# An antibody Fv against a BlaI/MecI/CopY family regulator

Target, a BlaI/MecI/CopY family transcriptional regulator from Bacillota: MPNRYGLSDTELEIMEMIWSSQCPIYFNQILDFFNNNGKDWKKQTLHTHLSHLIEKGALDCKNEGRKKAYFPKLTREQLTQRYAKSFLNNAFNGSLNLFLSSLTGNKKDCTQEELDELRDFLNKD

Starting antibody Fv: VH: EVQLVESGGGLVQPGGSLRLSCAASGYDFDSDDMHWVRQAPGKGLEWVARVIPKFKLTSYNQKFKGRFTLSVDNSKNTAYLQMNSLRAEDTAVYYCARLLGGWWGQGTLVTVSS VL: DIQMTQSPSSLSASVGDRVTITCRSSQSISHSGYRNYFHWYQQKPGKAPKLLIYTTSNLASGVPSRFSGSGSGTDFTLTISSLQPEDFATYFCSQGHNDPLTFGQGTKVEIK

The predicted pose of the binder on its target:
């Protein structure tokens, strides 16, 4: 089930660990944590989750000798923003008016001024 | 106000053990890494270890792994550094710190001498 | 391990001088802005270090604007644009990108 970040529940658990540290987190630290807390993952299982997070652009890694260090590519807020923009583009062709019509069932509930304010807010990065 | 207070330093003979404490207050203990950094008299800074308190994940400078163990008691907002098999070269002021936030404790002196 | 080498080891300067301290890392440190943990600290005698600059170029809270940082890759610089009497201290660079975290050997700034 996707959350507001567009991640699986397991992917979010991993990212919450990554976002909680200001220093690199290594593969074995992640694996050991989850296996000490009720998982029974082989290395390949964790590698698959980390690869998906990298493919989604939420996580990045670098080599330090034979170890991999993992760090976030996006903040929680940036990832939420990207997911919301992708959803708007895919479901409503980037139309804020169409999106608000779907939520309210009719454009009568939103003034053009309110739509302009929302548009301006969304265009501030 | 963020405060970090080290304690447990003192004089110990070579081969001895000592446990340092770092009591944290004024912030959410689980929200940031906690580091131990030491400074020998007249020398520079040397990183010892860190913990991510929320996940109890520790990392050590390999120079000290096997002799030094870092742990946390989240209910007391306190980190502990257990130091075993101490040597004269371990003589230093030991700081606990939130490095990226820039908060350091006052330091506690450990002296290893016959 | 990433070794951090500062230059110079010490310097003497007059109030008002521009002071530059360099730090070179033995390996490239990522400078992407989200895991680039290159920092500068100031330490006065008998005191704990104090954060001056984090993530290469950002001033820590309460740090005067005469301090600035720059650099990328392996070469980093701390600049004090107009030295003040309270800037007498030892300055350390650090990297927090790779374990073990490492510090430069320090640069002692003395006022003539």
């Amino acid at each position: 089930m996707p959350n507001r970040y567009g991640l699986s529940d397991t992917e979010l658990e991993i990212m919450e660990m990554i976002w909680s540290s200001q220093c690199p987190i290594y593969f074995n630290q992640i694996l050991d944590f989850f296996n000490n807390n009720g998982k029974d993952w082989k290395k390949q299982t964790l590698h698959t989750h980390l690869s998906h997070l990298i493919e989604k652009g939420a996580l990045d890694c670098k080599n330090e000798g034979r170890k991999k260090a993992y760090f976030p590519k996006l903040t929680r807020e940036q990832l939420t923003q990207r997911y919301a923009k992708s959803f708007l583009n895919n479901a409503f062709n980037g139309s804020l008016n169409l999106f608000l019509s779907s939520l309210t069932g009719n454009k009568k509930d939103c003034t053009q001024e309110e739509l302009d304010e929302l548009r301006d807010f969304l265009n501030k990065d | 106000e963020v405060q970090l207070v080290e304690s447990g330093g003192g004089l110990v003979q070579p081969g001895g053990s000592l446990r340092l404490s770092c009591a944290a207050s004024g912030y959410d203990f689980d929200s940031d890494d906690m580091h131990w950094v030491r400074q020998a008299p007249g020398k520079g800074l040397e990183w010892v270890a860190r913990v991510i308190p929320k996940f109890k994940l520790t990392s050590y400078n390999q120079k000290f792994k096997g002799r030094f163990t870092l742990s946390v008691d989240n209910s007391k907002n306190t980190a502990y550094l257990q130091m075993n098999s101490l040597r004269a070269e371990d003589t230093a002021v030991y700081y606990c710190a939130r490095l990226l936030g820039g908060w350091w404790g006052q330091g506690t002196l450990v002296t290893v001498s016959s | 391990d990433i070794q951090m080498t500062q230059s110079p080891s010490s310097l003497s300067a007059s109030v008002g001088d521009r002071v530059t301290i360099t730090c070179r890392s033995s390996q490239s440190i990522s400078h992407s802005g989200y895991r680039n943990y290159f920092h500068w600290y100031q330490q006065k005698p008998g005191k704990a270090p104090k954060l001056l600059i984090y993530t290469t170029s950002n001033l820590a809270s309460g740090v005067p604007s005469r301090f600035s940082g720059s650099g990328s890759g392996t070469d980093f610089t701390l600049t004090i644009s107009s030295l003040q009497p309270e800037d007498f201290a030892t300055y350390f660079c650090s990297q927090g990108h790779n374990d073990p975290l490492t510090f430069g050997q320090g640069t002692k700034v003395e006022i003539k």

The site centred on a target loop running from Ser21 to Tyr26. On one side lay a helical surface that included Glu16, Met17, Ser20, Gln29 and Phe33, and on the other lay strands carrying Lys62, Glu64, Phe71 and Pro72. In the starting design, the heavy chain covered the helices, the light chain reached the strands, and both met the loop.

Residues were numbered sequentially along each chain, without an antibody numbering scheme. All structures and binding outcomes here were computational estimates, and none was measured.

## The helical surface and the central loop

Round 1 introduced heavy-chain p.Leu57Ala, and the modelled interface deteriorated relative to the starting design. Leu57, in CDR-H2, had rested against target Met17, whereas alanine only grazed Met17 and Gln29. A methyl group was probably too short to replace the nonpolar contact between leucine and methionine. The starting design remained the running best.

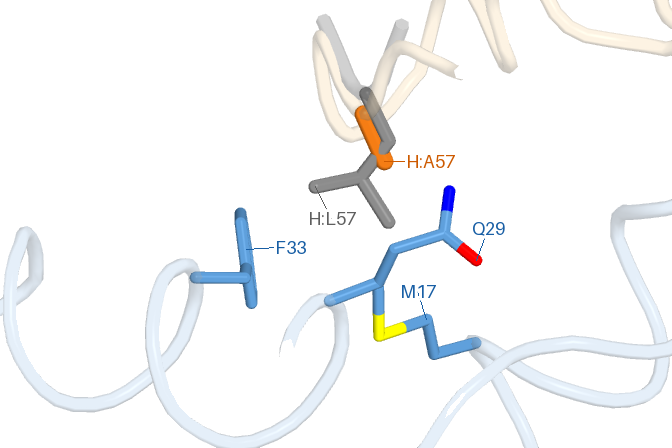
Heavy-chain p.Leu57Ala beside target Met17, Gln29 and Phe33, with the old side chain in gray, the new one in orange and target residues in blue. Throughout, dashed lines are the polar contacts of just the one model drawn; some don't hold up in repeat predictions, and the text doesn't count them.

Round 2 combined heavy-chain p.His35Tyr with light-chain p.Arg35Tyr, and the variant was predicted to bind far worse. Heavy-chain His35, in CDR-H1, had made only glancing contact with target Cys23. Light-chain Arg35, in CDR-L1, had hydrogen-bonded to the backbone of target Ser21 and lain against Pro72. The variant could not be placed reliably on the target. Crowding near Cys23 and loss of the arginine's bond were both plausible causes, but could not be separated. Neither mutation was kept.

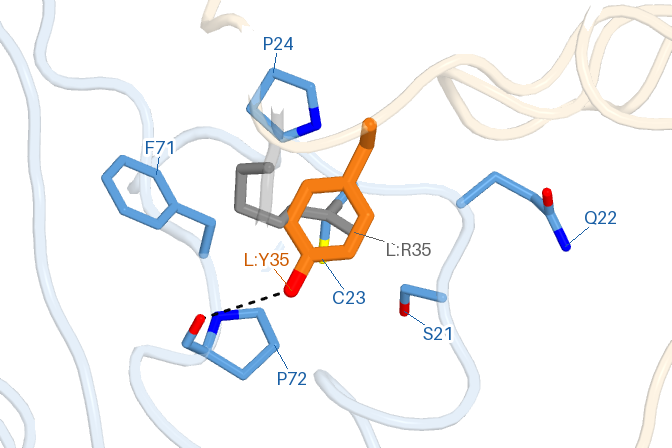
Light-chain p.Arg35Tyr with target Ser21, Gln22, Cys23, Pro24, Phe71 and Pro72.

With heavy-chain p.Asp33Leu in round 3, the design was less likely to bind, by the model. Asp33, in CDR-H1, had sat against target Ser21 and hydrogen-bonded both to it and to the backbone of Gln22. No dependable pose emerged for the variant. A leucine side chain cannot accept hydrogen bonds, so it may have left these polar groups without a partner. Aspartate stayed.

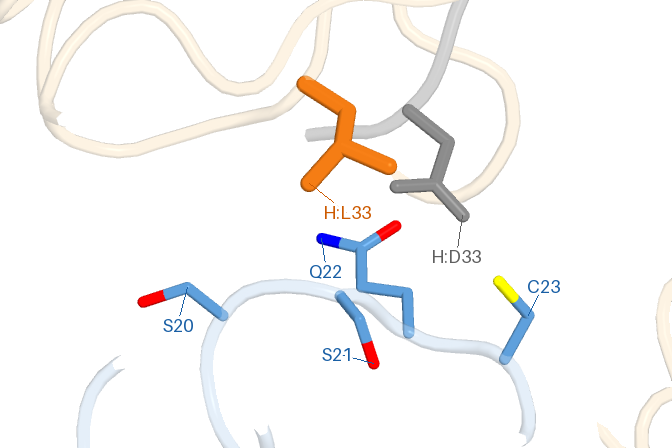
Heavy-chain p.Asp33Leu next to target Ser20, Ser21, Gln22 and Cys23.

Round 4 tested heavy-chain p.Phe55Val, and the modelled interface deteriorated sharply. The CDR-H2 phenylalanine had spread across target Glu16, Met17, Ser20 and Phe33, while the position of the valine variant was uncertain. Valine is also hydrophobic, so the result suggested that this patch needed the reach and broad face of a ring. The mutation was dropped.

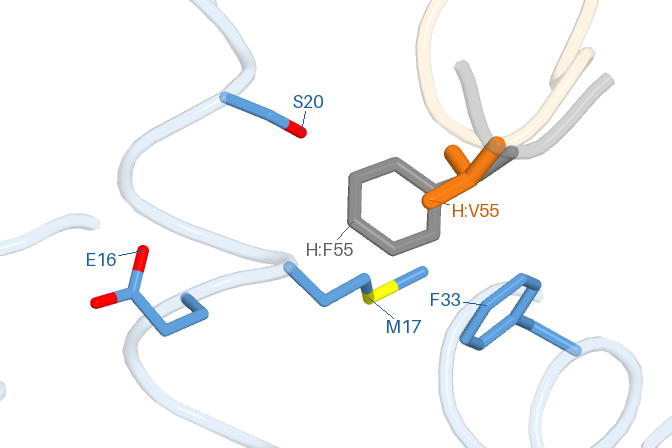
Heavy-chain p.Phe55Val facing target Glu16, Met17, Ser20 and Phe33.

## The strand edge and the helical patch

Light-chain p.Asn98Ser, in round 5, was predicted to bind better. Asn98, in CDR-L3, had hydrogen-bonded to target Lys62 and leaned on Glu64. Serine gave up the lysine bond and formed one with Glu64 instead. Its short hydroxyl side chain may have fitted beside the glutamate more easily than the larger amide. This variant became the running best.

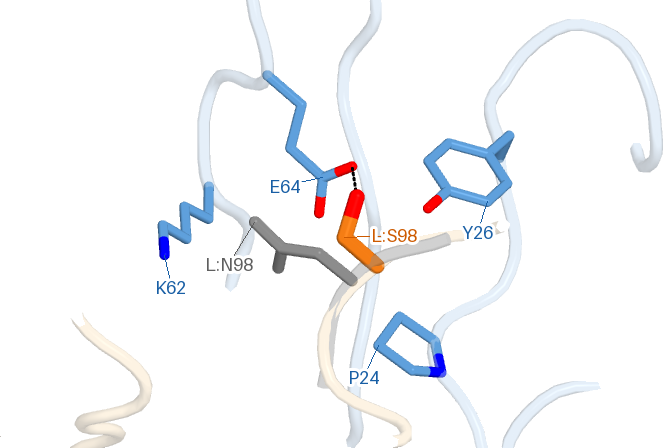
Light-chain p.Asn98Ser among target Pro24, Tyr26, Lys62 and Glu64.

In round 6, heavy-chain p.Phe55Lys made the design much less likely to bind, by the model. The ring's contacts with target Glu16, Met17, Ser20 and Phe33 gave way to no trustworthy arrangement. Lysine could in principle have paired with a nearby glutamate, but a flexible, charged chain was probably a poor cover for Met17 and Phe33. Phenylalanine was retained.

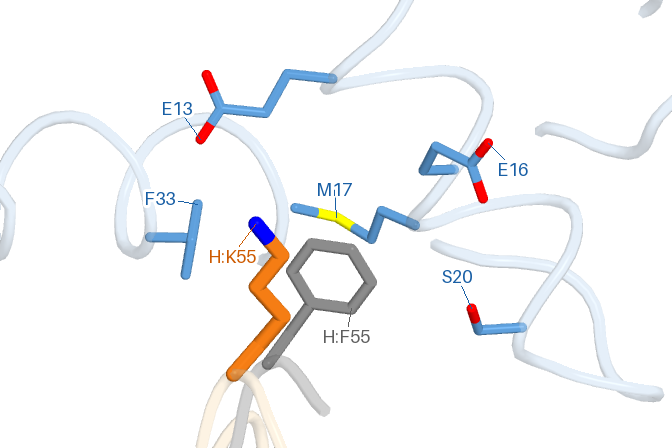
Heavy-chain p.Phe55Lys, laid onto the earlier design's pose, with target Glu13, Glu16, Met17, Ser20 and Phe33.

## Around target Gln22 and Cys23

Round 7 brought light-chain p.Leu101Tyr, and the modelled interface deteriorated. Both the old and new CDR-L3 side chains touched target Cys23, so the larger ring found no additional partner. Meanwhile, light-chain Ser98 lost its hydrogen bond to target Glu64 and merely rested against it. The added bulk may have shifted CDR-L3, and the mutation was not kept.

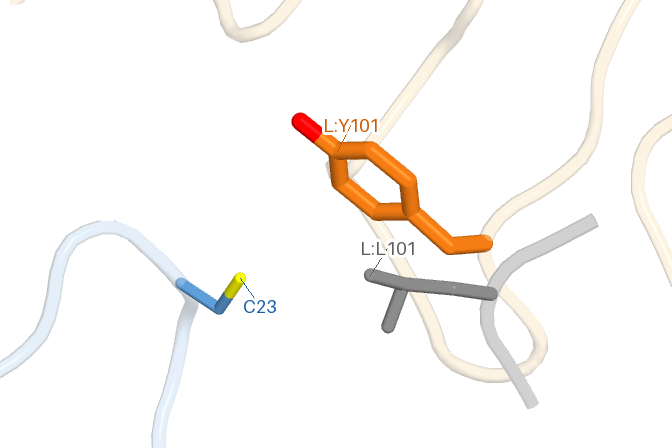
Light-chain p.Leu101Tyr beside target Cys23.

The mutation in round 8 was light-chain p.Tyr37Lys, and the modelled interface improved. Tyr37, in CDR-L1, had lain along target Gln22, Cys23 and Pro24. Lysine replaced that contact with a hydrogen bond to the Gln22 backbone, where its amino group could serve a carbonyl oxygen.

Light-chain Tyr34 also moved from target Pro72, Lys73 and Leu74 to Phe71, and light-chain Ser98 gained packing against Glu64. The benefit could therefore have come from the new bond, the rearrangement or both. The running best now carried light-chain Lys37 and Ser98.

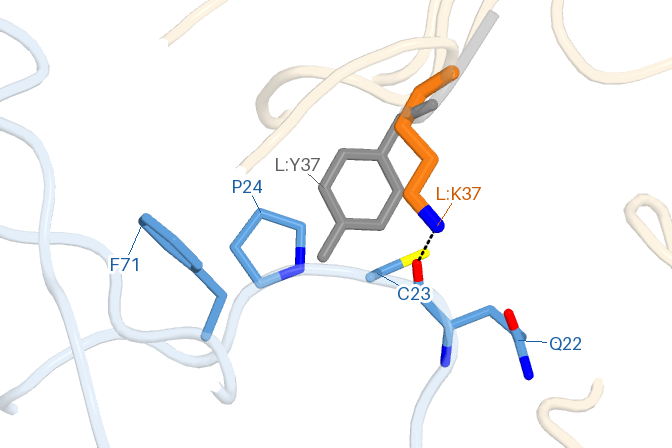
Light-chain p.Tyr37Lys with target Gln22, Cys23, Pro24 and Phe71.

Round 9 paired heavy-chain p.Arg50Pro with heavy-chain p.Leu100Phe, and predicted binding was far worse. Arg50, in CDR-H2, had lain against target Cys23 and hydrogen-bonded to the Pro24 backbone, while Leu100, in CDR-H3, had touched Gln22. The model found no convincing placement for the variant. Proline could not supply the arginine's bond and may have distorted the antibody backbone, though the bulkier phenylalanine could also have contributed. Both mutations were discarded.

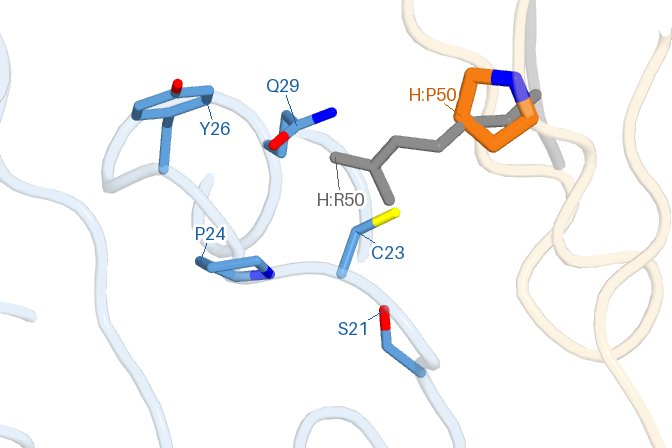
Heavy-chain p.Arg50Pro near target Ser21, Cys23, Pro24, Tyr26 and Gln29.

Heavy-chain p.Leu100Ile, in round 10, left the modelled interface essentially unchanged. Isoleucine rested on target Gln22 as leucine had, suggesting that this contact tolerated a different branching pattern at the same size. The running best kept leucine.

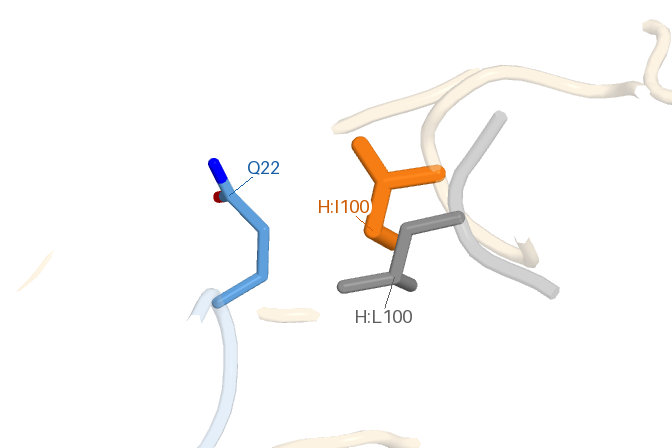
Heavy-chain p.Leu100Ile against target Gln22.

## The polar rim of the loop and its neighbours

Round 11 joined heavy-chain p.Asp33Thr to light-chain p.His31Glu, and the design was far less likely to bind, by the model. Asp33 had held its hydrogen bonds to target Ser21 and the Gln22 backbone, and His31, in CDR-L1, had contacted target Lys62 and Phe71. The variant's binding geometry was unresolved.

Threonine lacked the carboxylate, as leucine had in round 3, and glutamate removed a ring from beside Phe71. Either loss might have mattered, and any attraction between the new glutamate and Lys62 did not rescue the pair. Neither was carried forward.

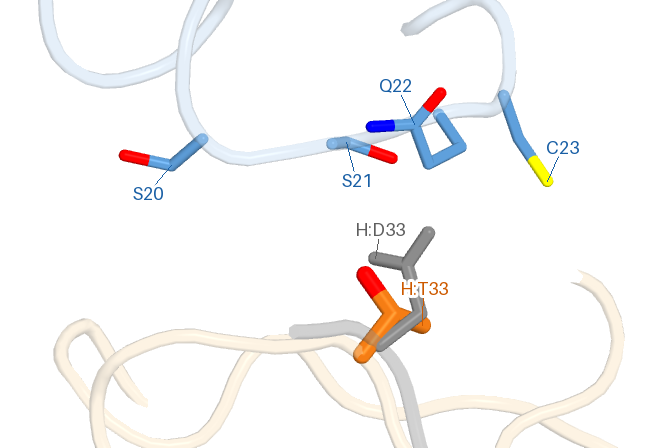
Heavy-chain p.Asp33Thr, laid onto the earlier design's pose, with target Ser20, Ser21, Gln22 and Cys23.

In round 12, heavy-chain p.Arg50Asp was predicted to bind far worse. Arginine had reached along target Cys23 to the Pro24 backbone, whereas the aspartate variant gave no reliable complex. Aspartate is short, oppositely charged and unable to donate a side-chain hydrogen bond to a carbonyl. This single mutation supported the inference that losing arginine had also mattered in round 9. Arg50 stayed.

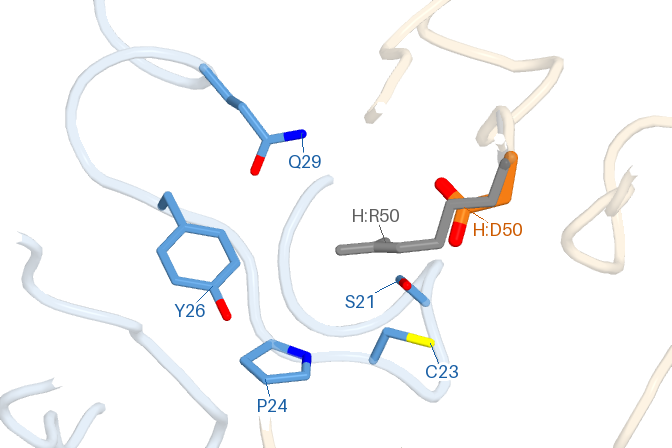
Heavy-chain p.Arg50Asp, laid onto the earlier design's pose, with target Ser21, Cys23, Pro24, Tyr26 and Gln29.

With light-chain p.Asp99Tyr in round 13, the modelled interface deteriorated. Asp99, in CDR-L3, had lain against target Tyr26 and bonded to it through its own backbone. Tyrosine touched Cys23, Pro24 and Tyr26, hydrogen-bonded to the Pro24 backbone, and used its own backbone to bond to Glu64.

However, the bond to Tyr26 disappeared, heavy-chain Arg50 lost contact with Cys23, and light-chain Ser98 lost its packing on Glu64. The ring seemed to gain its contacts at the expense of existing ones. Aspartate was retained.

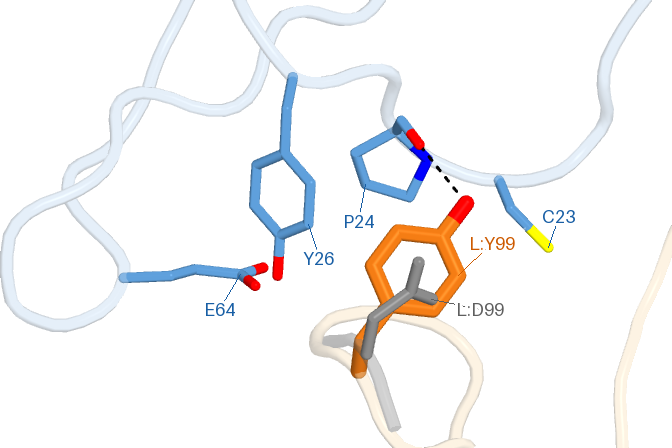
Light-chain p.Asp99Tyr among target Cys23, Pro24, Tyr26 and Glu64.

## The flanks of the loop

Round 14 combined heavy-chain p.Ile52Leu with light-chain p.His97Tyr, and the design was more likely to bind, by the model. In CDR-H2, Leu52 kept isoleucine's contacts with target Ser20 and Ser21 but lost Ile25. In CDR-L3, Tyr97 still lay against target Lys62 and bonded to it through its own backbone, but lacked histidine's additional hydrogen bond.

Elsewhere, light-chain Ser98 exchanged packing on Glu64 for a hydrogen bond, heavy-chain Phe55 lost contact with Ser20, and heavy-chain Ser59 lost its bond to Gln29. These changes, mostly losses, did not readily explain the gain, and neither mutation could be credited alone. Both entered the running best.

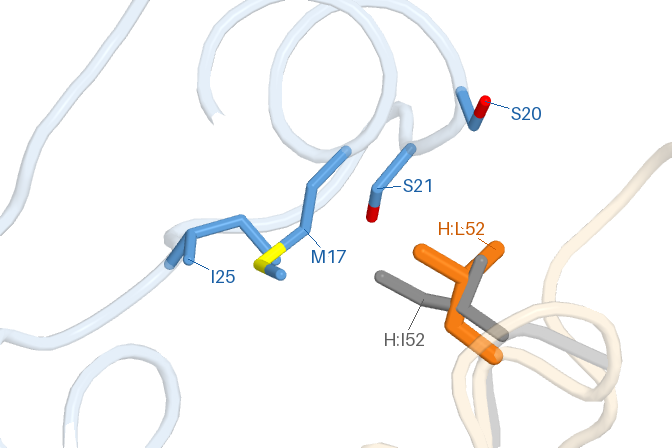
Heavy-chain p.Ile52Leu with target Met17, Ser20, Ser21 and Ile25.

Heavy-chain p.Phe55Tyr, in round 15, was predicted to bind about as well as the running best. Tyrosine preserved the contacts with target Met17 and Phe33, lost the one with Glu16, and added a hydrogen bond to the Met17 backbone. Heavy-chain Ser59 regained its bond to Gln29, while light-chain Tyr34 lost contact with Lys62. Set beside valine and lysine, this result pointed to the aromatic ring as the important feature. Phenylalanine remained.

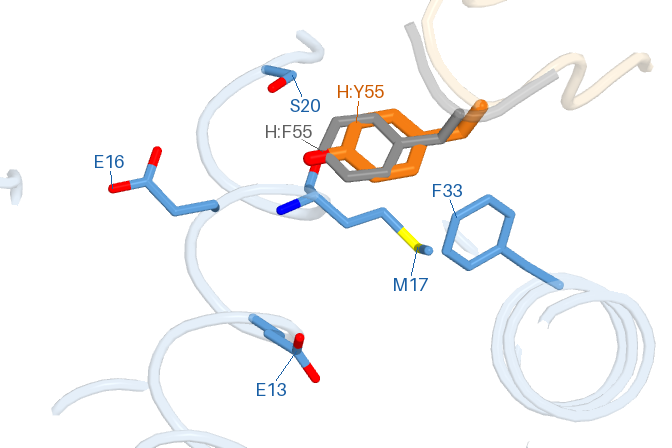
Heavy-chain p.Phe55Tyr facing target Glu13, Glu16, Met17, Ser20 and Phe33.

## The resulting complex

The best design overall came from round 14 and carried heavy-chain p.Ile52Leu with light-chain p.Tyr37Lys, p.His97Tyr and p.Asn98Ser. It was predicted to bind far better than the starting design, although confidence in its modelled interface was only moderate.

Its sequence: VH: EVQLVESGGGLVQPGGSLRLSCAASGYDFDSDDMHWVRQAPGKGLEWVARVLPKFKLTSYNQKFKGRFTLSVDNSKNTAYLQMNSLRAEDTAVYYCARLLGGWWGQGTLVTVSS VL: DIQMTQSPSSLSASVGDRVTITCRSSQSISHSGYRNKFHWYQQKPGKAPKLLIYTTSNLASGVPSRFSGSGSGTDFTLTISSLQPEDFATYFCSQGYSDPLTFGQGTKVEIK

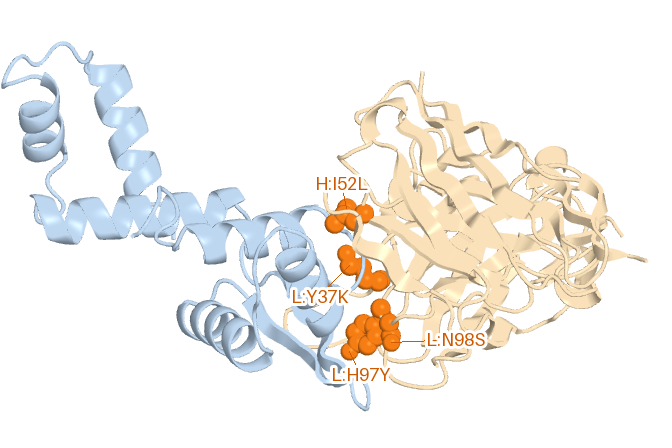
The whole final complex, with the target in pale blue, the binder in pale orange and the side chains that differ from the start as orange spheres.

## What the predictions favored against this target

On the helices, the predictions favored an aromatic ring, phenylalanine or tyrosine, at heavy-chain position 55 over target Met17 and Phe33. Beside it, leucine at heavy-chain 57 suited Met17 better than alanine.

At the central loop, they favored polar side chains that reached the target's backbone: heavy-chain Asp33 for Ser21 and Gln22, heavy-chain Arg50 for Pro24, and light-chain Lys37 for Gln22. Leucine and isoleucine served about equally at heavy-chain 100.

At the strands, they favored a small hydroxyl at light-chain 98 near target Glu64. Light-chain Tyr97, against target Lys62, was supported only together with heavy-chain Leu52 on the opposite flank.

The changes to avoid, by the model, were removing the ring at heavy-chain 55, shortening heavy-chain Leu57, and giving up heavy-chain Asp33 or Arg50. Tyrosine at light-chain 99 or 101, close to target Cys23, was also disfavored, even where it made more contacts than the residue it replaced.